# Designing a minibinder against a DUF6957 domain-containing protein

The target is a DUF6957 domain-containing protein from Gammaproteobacteria.

Target sequence: MNAIESATDLLYSDGEPIQGADLTLEDAKKLATSHPGYKPFRIVRDWIWADLDVGEKIAADLKHQGLQPVMVYAHEVVFDSTHRFAPGNWVRTTPLLGFTSPGIFETTNTVYILLGTGRRKTTSLNAIMSIC

Starting binder: NDEDEELIERAIDYVIDRAHRIIRRARNRDERREQFRRLKARLSEEFREYGDEEIYNEAMAVFYFYFSIFDDDDDYGPRAQ

A model of the two together, with the target as the first chain:
């Protein structure tokens, strides 16, 4: 399966349901601003939890940085505290630093509130890094 | 075929090894970014001139993965106007 086919499969195929935050936008903003570290935050819908099928060398490098081999692709940014991504745009995160209830997906520099139910899939780096 | 898969694996291992050296040796963020930019230029020149797009695309996916982790946390997507 080539990179375009793999990226299309990642974006649009079925996946295992995974629960995020059952919150209103207002409550999601309150949750994000109360998070320790005072990082920028983004609130997203229609998201994919992508487990990265990587080799041991890449996995070890991630672990050394305190990161896990997981990224999120979200079809819809609902709110972005940095105003870098307009509402309605998609976003692909960097790897996971920590995931805590309810639906707080933290990366090195950003806190993502994952609204509603997402889809969980396993993917290659070529697939997820090829999303344009 | 098996030969193409071996070449892809070696290209991926090359990128991982070079990225790992940059991570360990760079003294600061500016040096790390410069070393990653140099690695990108080398990969673009060597692999595209070699003529195998599949090897190049696989190597660059690994490169951009490492670059995204160690550059300004550039989550990727369309920017606001």
């Amino acid at each position: 399966m080539n990179a375009i086919e793999s990226a299309t499969d990642l974006l649009y195929s079925d996946g295992e349901p995974i629960q995020g935050a059952d919150l209103t936008l207002e409550d999601a903003k309150k949750l994000a601003t109360s998070h320790p570290g005072y990082k920028p935050f983004r609130i997203v819908r229609d998201w994919i939890w992508a487990d990265l099928d990587v080799g041991e060398k890449i996995a070890a490098d991630l672990k050394h940085q305190g990161l896990q081999p997981v990224m999120v692709y979200a079809h819809e940014v609902v709110f972005d505290s940095t105003h870098r991504f307009a509402p309605g745009n998609w976003v692909r995160t960097t790897p996971l630093l920590g995931f805590t209830s309810p639906g707080i997906f933290e990366t090195t520099n950003t806190v993502y509130i994952l609204l509603g139910t997402g889809r969980r899939k396993t993917t290659s780096l070529n697939a997820i890094m090829s999303i344009c | 075929n098996d030969e193409d898969e071996e070449l892809i694996e070696r290209a991926i291992d090359y990128v991982i090894d070079r990225a790992h050296r940059i991570i360990r040796r760079a003294r600061n963020r500016d040096e790390r970014r410069e070393q990653f930019r140099r690695l990108k230029a080398r990969l673009s020149e060597e692999f595209r001139e070699y003529g195998d797009e599949e090897i190049y695309n696989e190597a660059m996916a690994v490169f951009y993965f490492y670059f995204s982790i160690f550059d300004d946390d550039d989550d990727y997507g369309p920017r606001a106007q």

All structures and binding outcomes here come from computation, and none has been measured.

## The contact face of helices 1 and 3

Step 1 makes the substitutions F65V and D73E in the starting binder, our first reference. Phe65, on binder helix 3, sits among the target's Leu52, Ile58, Leu62, Met71, Pro95, Leu125 and Met129, while Asp73, in the following loop, grazes target Asn109. Predicted affinity is far lower. Val65 reaches only Leu125 and Glu73 stays peripheral, so the likely cause is a hydrophobic pocket left underfilled.

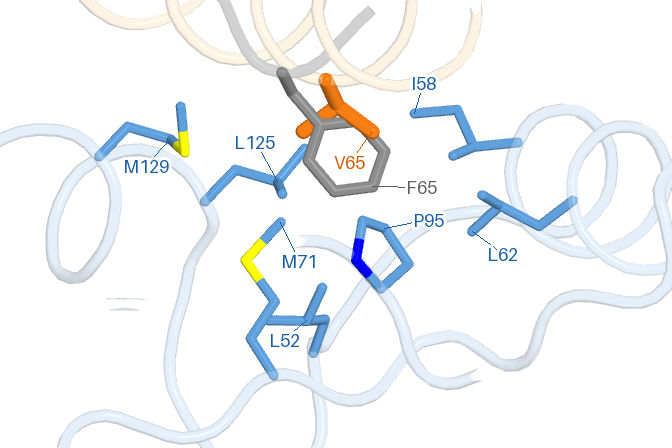
F65V amid target Leu52, Ile58, Met71 and Leu125, with the old side chain gray, the new one orange and the target's residues blue. Here and below, any dashes link polar atoms that lie close in one sampled model; the text counts only contacts that most of the models share.

Step 2 combines D13Y, F65Q and A80I. Besides Phe65, this replaces helix 1's Asp13, salt-bridged to target Lys57, and the loop's Ala80, which touches target Ala86 and shares a backbone hydrogen bond with Arg84. The design underperforms badly in silico. Tyr13 leans on Lys57 without a charge, Ile80 loses the backbone bond, and Gln65 meets only Ile58 and Leu125. A polar amide probably suits this greasy pocket poorly.

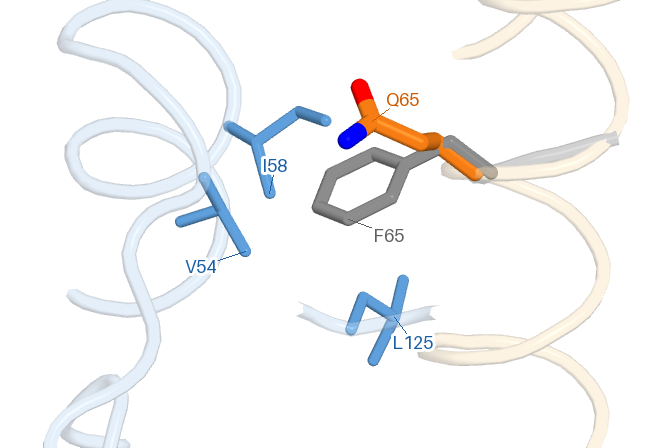
F65Q with target Val54, Ile58 and Leu125, the old binder superposed on the new pose.

Step 3 tries I16T and E58L. Ile16, on helix 1, rests against target Lys57 and Ile58, and Glu58, on helix 3, hydrogen-bonds to target Asn126. The pair comes out behind in the prediction. Thr16 no longer reaches Ile58, and Leu58 touches Asn126 but cannot hydrogen-bond through its side chain. Either loss could matter. Lys57 meanwhile swaps binder Asp13 for Asp17 as its partner.

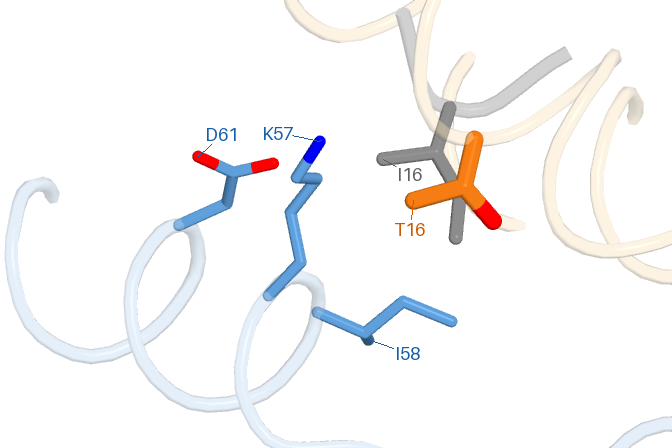
I16T beside target Lys57, Ile58 and Asp61.

Step 4 introduces D13W and Y66W, replacing the partner of target Lys57 and a helix 3 tyrosine that lies against target Ile58 and hydrogen-bonds to Asp61. Predicted affinity falls sharply. Trp13 touches Lys57 with no salt bridge, and Trp66 meets Asp61 and Leu62 with no hydrogen bond. Binder Phe65 also loses Ile58, suggesting that the added bulk disturbs neighbouring packing.

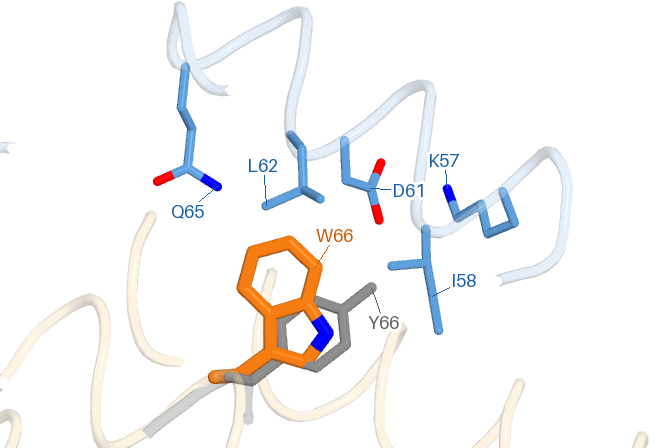
Y66W near target Ile58, Asp61 and Leu62.

Step 5 pairs Y66F with R79Y, removing the hydroxyl that bonds to target Asp61 and a loop arginine close to the like-charged target Arg84. It underperforms the reference in silico. Phe66 keeps its contacts with Ile58 and Asp61, and Tyr79 only skims Arg84 and Asn89. Relieving charge repulsion should help if anything, which points tentatively to the missing hydrogen bond.

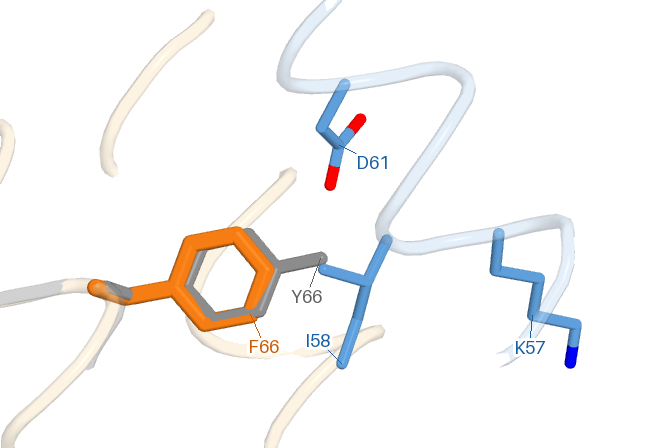
Y66F with target Lys57, Ile58 and Asp61.

In step 6, I16F and F65I alter the binder's contact with target Lys57 and Ile58 and its pocket-filling ring. Predicted affinity is lower. Phe16 trades Ile58 for Asp61, while Ile65 holds Met71, Pro95 and Leu125 but misses the rest of the pocket. Hydrophobicity alone seems insufficient without phenylalanine's reach.

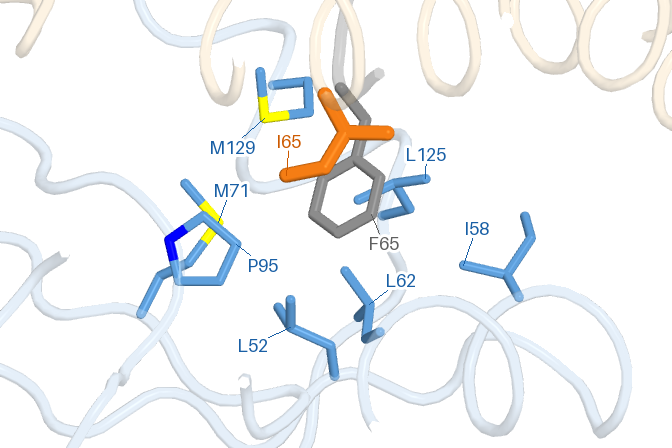
F65I in the target pocket lined by Leu52, Met71, Pro95 and Leu125.

## The end of helix 3 and the adjoining loop

Step 7 makes F67E and F70Y on helix 3. Phe67 has no lasting contact with the target, and Phe70 lies against target Gln65. This design comes out ahead in the prediction and becomes the reference. Glu67 also stays off the interface, and Tyr70 keeps the Gln65 contact, with a hydrogen bond appearing in later models of this side chain. Both substitutions make the surface more polar, which may suit these positions, but their contributions cannot be separated.

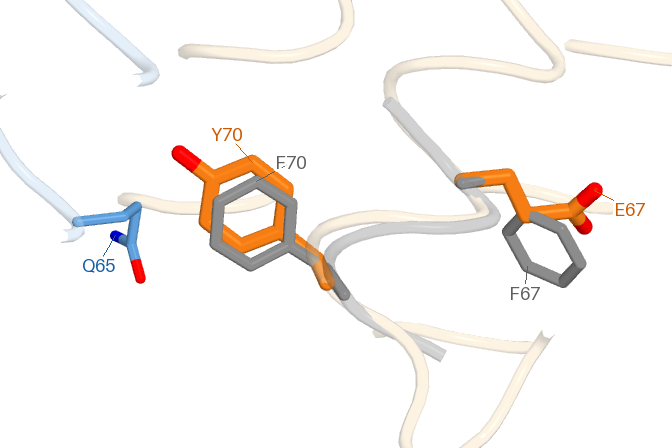
F70Y and F67E, with target Gln65.

Step 8 rewrites a run of loop aspartates with D72P, D73E and D74G. In the new reference, Asp72 brushes target Asn109, Asp73 has a salt bridge and a backbone hydrogen bond to Arg84, and Asp74 grazes Arg84 and Thr94. Predicted affinity is higher, and all three carry forward into the reference. Glu73 keeps the backbone bond but not the salt bridge, Pro72 and Gly74 hardly engage, and binder Asp75 loses Thr93 and Thr94. The contacts do not explain the gain. Proline's rigidity and glycine's freedom to turn may favor the bound loop shape.

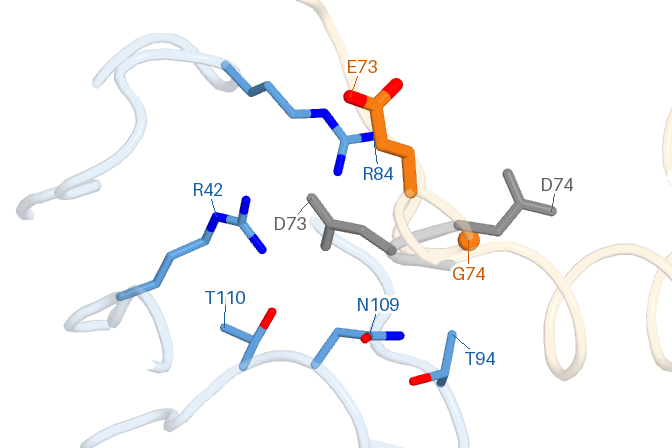
D73E and D74G near target Arg42, Arg84, Thr94 and Asn109.

Step 9 tests Y70D and D75M. Tyr70 hydrogen-bonds to target Gln65. The loop's Asp75 forms a salt bridge with target Arg42, hydrogen-bonds to Tyr112, touches Phe85 and bonds to Arg84 through the backbone. The result falls far behind in the prediction. Asp70 leaves Gln65, and Met75 moves to Trp90 and Arg92. Binder Glu73 picks up Arg42, but apparently cannot make up for the polar contacts lost at both positions.

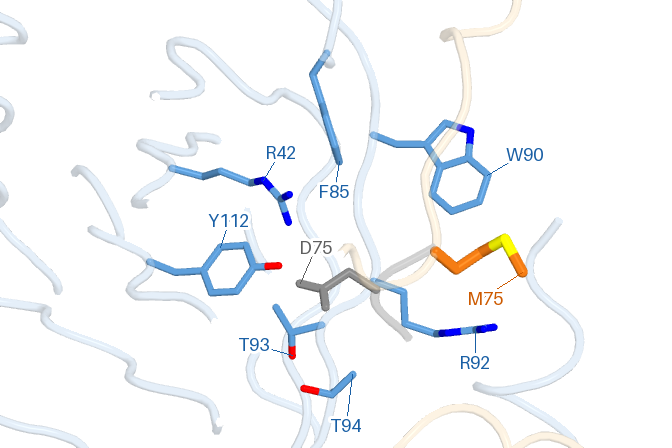
D75M among target Arg42, Trp90, Arg92 and Tyr112.

## The pocket rim and the loop's polar contacts

Step 10 brings together I16F, A61R and F65Y. Ile16 touches target Lys57 and Ile58, Phe65 fills the pocket, and Ala61, on helix 3, fits against target Leu125 and Asn126. Predicted affinity is much lower. Phe16 keeps both contacts and Arg61 hydrogen-bonds to Asn126, but Tyr65 shifts toward Asn126 and Met129 and bonds to Ser130. Its hydroxyl may resist burial, or the long arginine may hold the helix away.

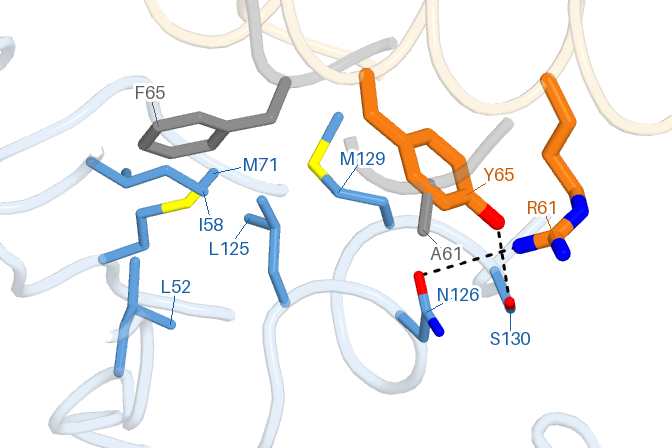
F65Y and A61R with target Leu125, Asn126, Met129 and Ser130.

Step 11 applies E58G, E73K and D75H to the binder acids that engage target Asn126, Arg84 and Arg42, respectively. The variant underperforms by a wide margin in silico. The pose shifts, Gly58 scarcely reaches Asn126, and neither Lys73 nor His75 holds on to the target. Losing negative charge and adding a lysine beside target arginines is a plausible cause, and glycine may also weaken helix 3.

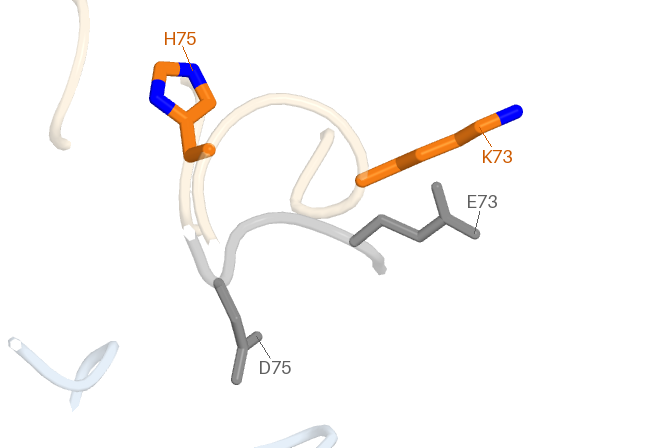
D75H and E73K, with the old binder superposed on the new pose and no target residue near enough to draw.

## Helix 2

Step 12 makes S44A and Y50L on binder helix 2, where neither residue maintains contact with the target. Predicted affinity is essentially unchanged, and the reference stays. Ala44 and Leu50 are equally uninvolved, suggesting some freedom at these positions.

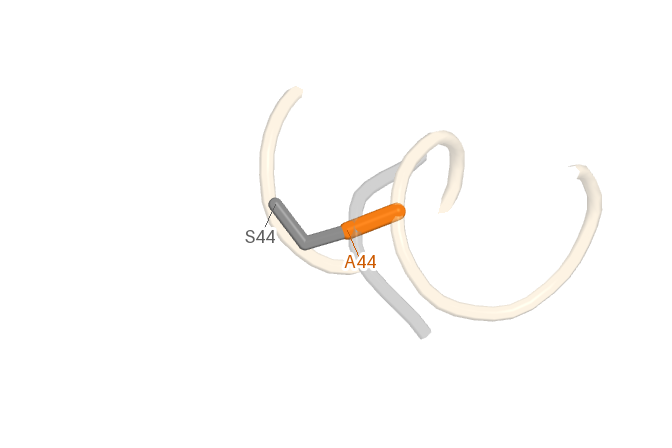
S44A, with no target residue near enough to draw.

## Helix 3 and the C-terminal tail

Step 13 combines S68P, P78R and R79G. Ser68, on helix 3, grazes target Thr94 and Met129. Pro78 lies against target Asn89 and Trp90 and shares a backbone hydrogen bond with Ala86, while Arg79 is near Arg84. The design comes out far behind in the prediction. Pro68 touches Thr94, Arg78 bonds to Asn89 and Trp90 instead of Ala86, and Gly79 hardly engages. Binder Val62 and Phe65 both lose target Ile58, so proline may be distorting helix 3.

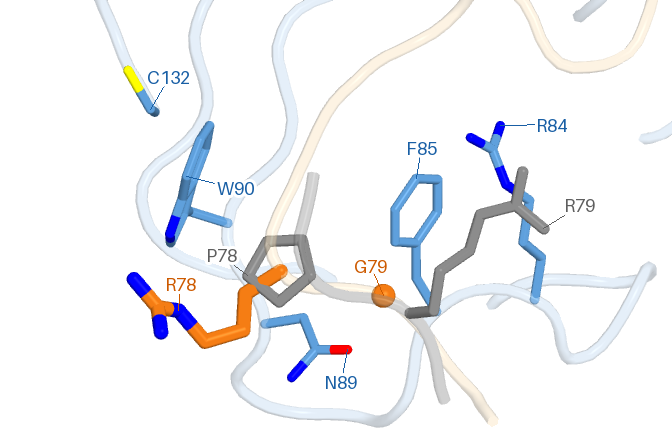
P78R and R79G beside target Arg84, Asn89 and Trp90.

Step 14 tries S68M, Y76D and A80R. Ser68 is marginal to the interface, Tyr76 touches target Trp90, Arg92 and Cys132 and pairs with Arg92's backbone, and Ala80 engages Arg84 and Ala86. The prediction is about level, so nothing carries forward. Met68 reaches Met71, Thr94, Pro95 and Met129, and Asp76 adds a salt bridge to Arg92 while keeping the backbone bond. Arg80 lets go of the target, so gains and losses may cancel.

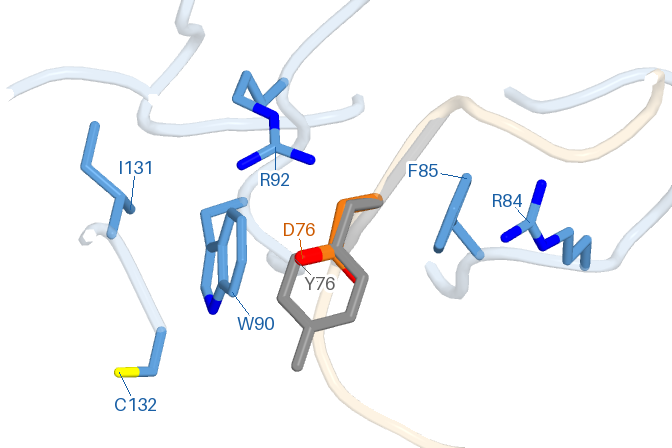
Y76D with target Trp90, Arg92 and Cys132.

In step 15, A61E and F65Y replace the alanine beside target Leu125 and Asn126 and the phenylalanine in the pocket. Predicted affinity drops steeply. Glu61 keeps only Leu125, and Tyr65 turns toward Ile58 and Leu62, bonding to Asp61. Binder Ile16 and His20 lose contacts too. As in step 10, tyrosine finds a polar partner outside the pocket, though both designs also enlarge residue 61.

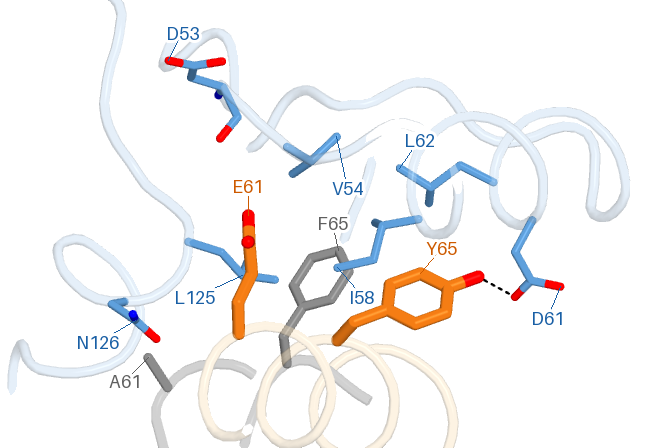
F65Y and A61E near target Ile58, Asp61, Leu62 and Leu125.

Step 16 makes D13W, D75E and Y76I, changing the binder's partners for target Lys57, Arg42 and Trp90. It underperforms in silico. Trp13 again forfeits the salt bridge, and Ile76 keeps the Arg92 backbone bond but loses Cys132. Glu75 bridges both Arg42 and Arg84, yet bonds to Thr110 rather than Tyr112. The longer acid may fit less well, although the other substitutions could account for the loss.

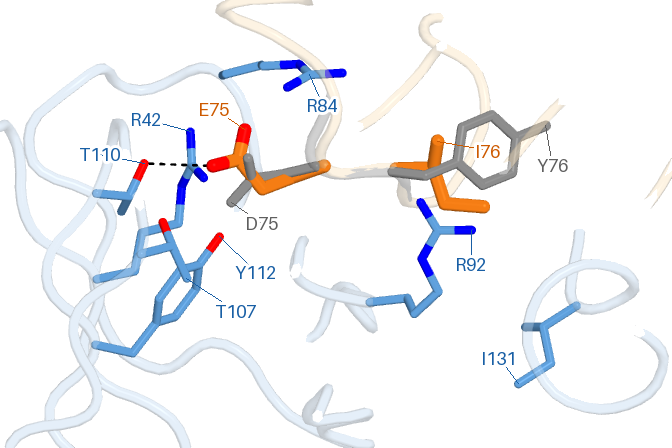
D75E and Y76I among target Arg42, Arg84, Arg92 and Thr110.

Step 17 combines F65W, Y66N and Y76M, replacing the aromatics at the pocket, at target Asp61 and at target Trp90. Predicted affinity is far lower. Trp65 reaches all the pocket residues except Leu52, and Met76 retains Trp90 and Arg92, but Asn66 loses the target altogether. That loss is a likely contributor. Binder Glu58 also leaves Asn126, perhaps because the larger ring displaces the helix.

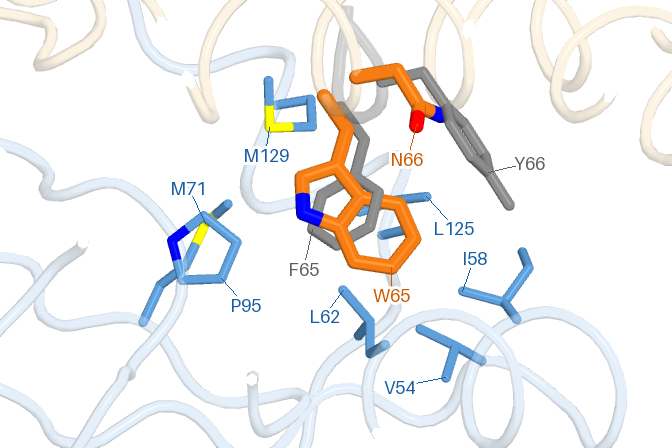
F65W and Y66N with target Ile58, Leu62, Met71 and Leu125.

Step 18 pairs Y64D with R79G. Tyr64, on helix 3, only brushes target Met129, and Arg79 sits near target Arg84. The design performs much like the reference in silico and is not kept. Asp64 remains marginal, and Gly79 removes the like charge, but binder Pro78 and Ala80 lose their backbone bonds. A looser tail may offset any electrostatic relief. This also makes R79G an unlikely sole cause of the drop in step 13.

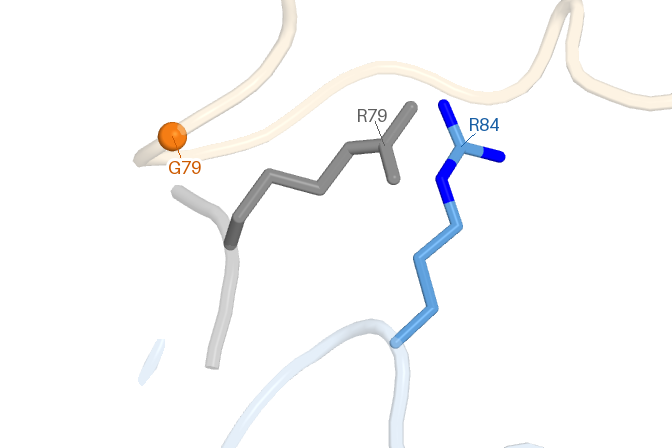
R79G beside target Arg84.

Step 19 makes E58A and D75N, neutralizing the acids that bond to target Asn126 and Arg42. The variant comes out far behind in the prediction. Ala58 scarcely meets Asn126. Asn75 still hydrogen-bonds to Tyr112 and Arg84, and adds Thr110, but the Arg42 salt bridge is gone. Since asparagine nearly matches aspartate in shape, charge probably matters here, though E58A may share the responsibility.

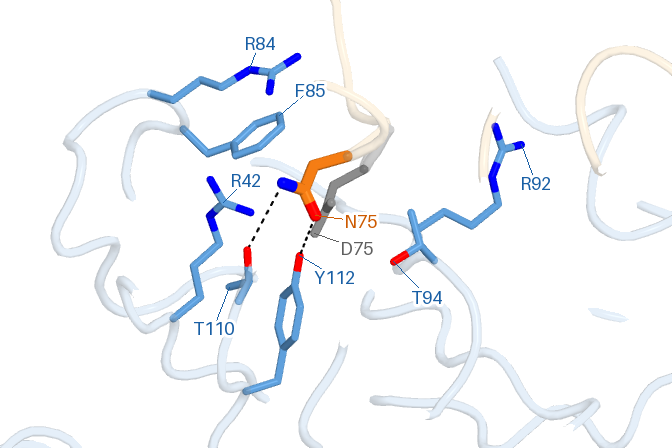
D75N with target Arg42, Arg84, Thr110 and Tyr112.

## The resulting complex

The best design is the one from step 8, carrying F67E, F70Y, D72P, D73E and D74G. Its predicted affinity is far higher than the starting binder's, and its interface is modelled with confidence.

Final binder: NDEDEELIERAIDYVIDRAHRIIRRARNRDERREQFRRLKARLSEEFREYGDEEIYNEAMAVFYFYESIYDPEGDYGPRAQ

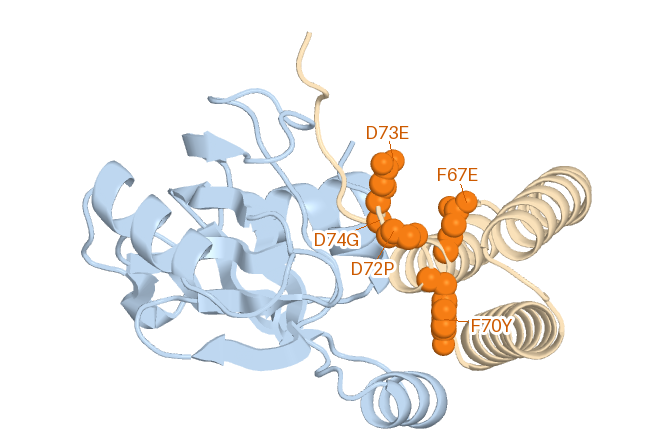
The whole final complex, with the target pale blue, the binder pale orange and side chains that differ from the start as orange spheres.

## What the target wants from a binder

Every step changes several residues, so these preferences rest on recurring patterns. The predictions favor phenylalanine at binder position 65, filling the hydrophobic pocket around target Ile58, Met71 and Leu125. Designs with smaller, more polar or larger replacements all fall behind. Around it, they favor a small Ala61, Tyr66 bonding to target Asp61, Tyr70 to Gln65 and Glu58 to Asn126. On helix 1, the favored arrangement has an acid at 13 for target Lys57 and Ile16 against Ile58, with the untested His20 bonding to Asp61.

In the loop, the predictions favor Asp75 facing target Arg42 and Tyr112, preceded by Pro72, Glu73 and Gly74. Position 76 keeps its backbone bond to target Arg92 with varied side chains, and binder positions 44, 50, 64 and 79 appear more forgiving. The changes to avoid are neutralizing Asp75, enlarging Ala61, removing Tyr66's hydroxyl, and putting proline or glycine into the contact face of helix 3.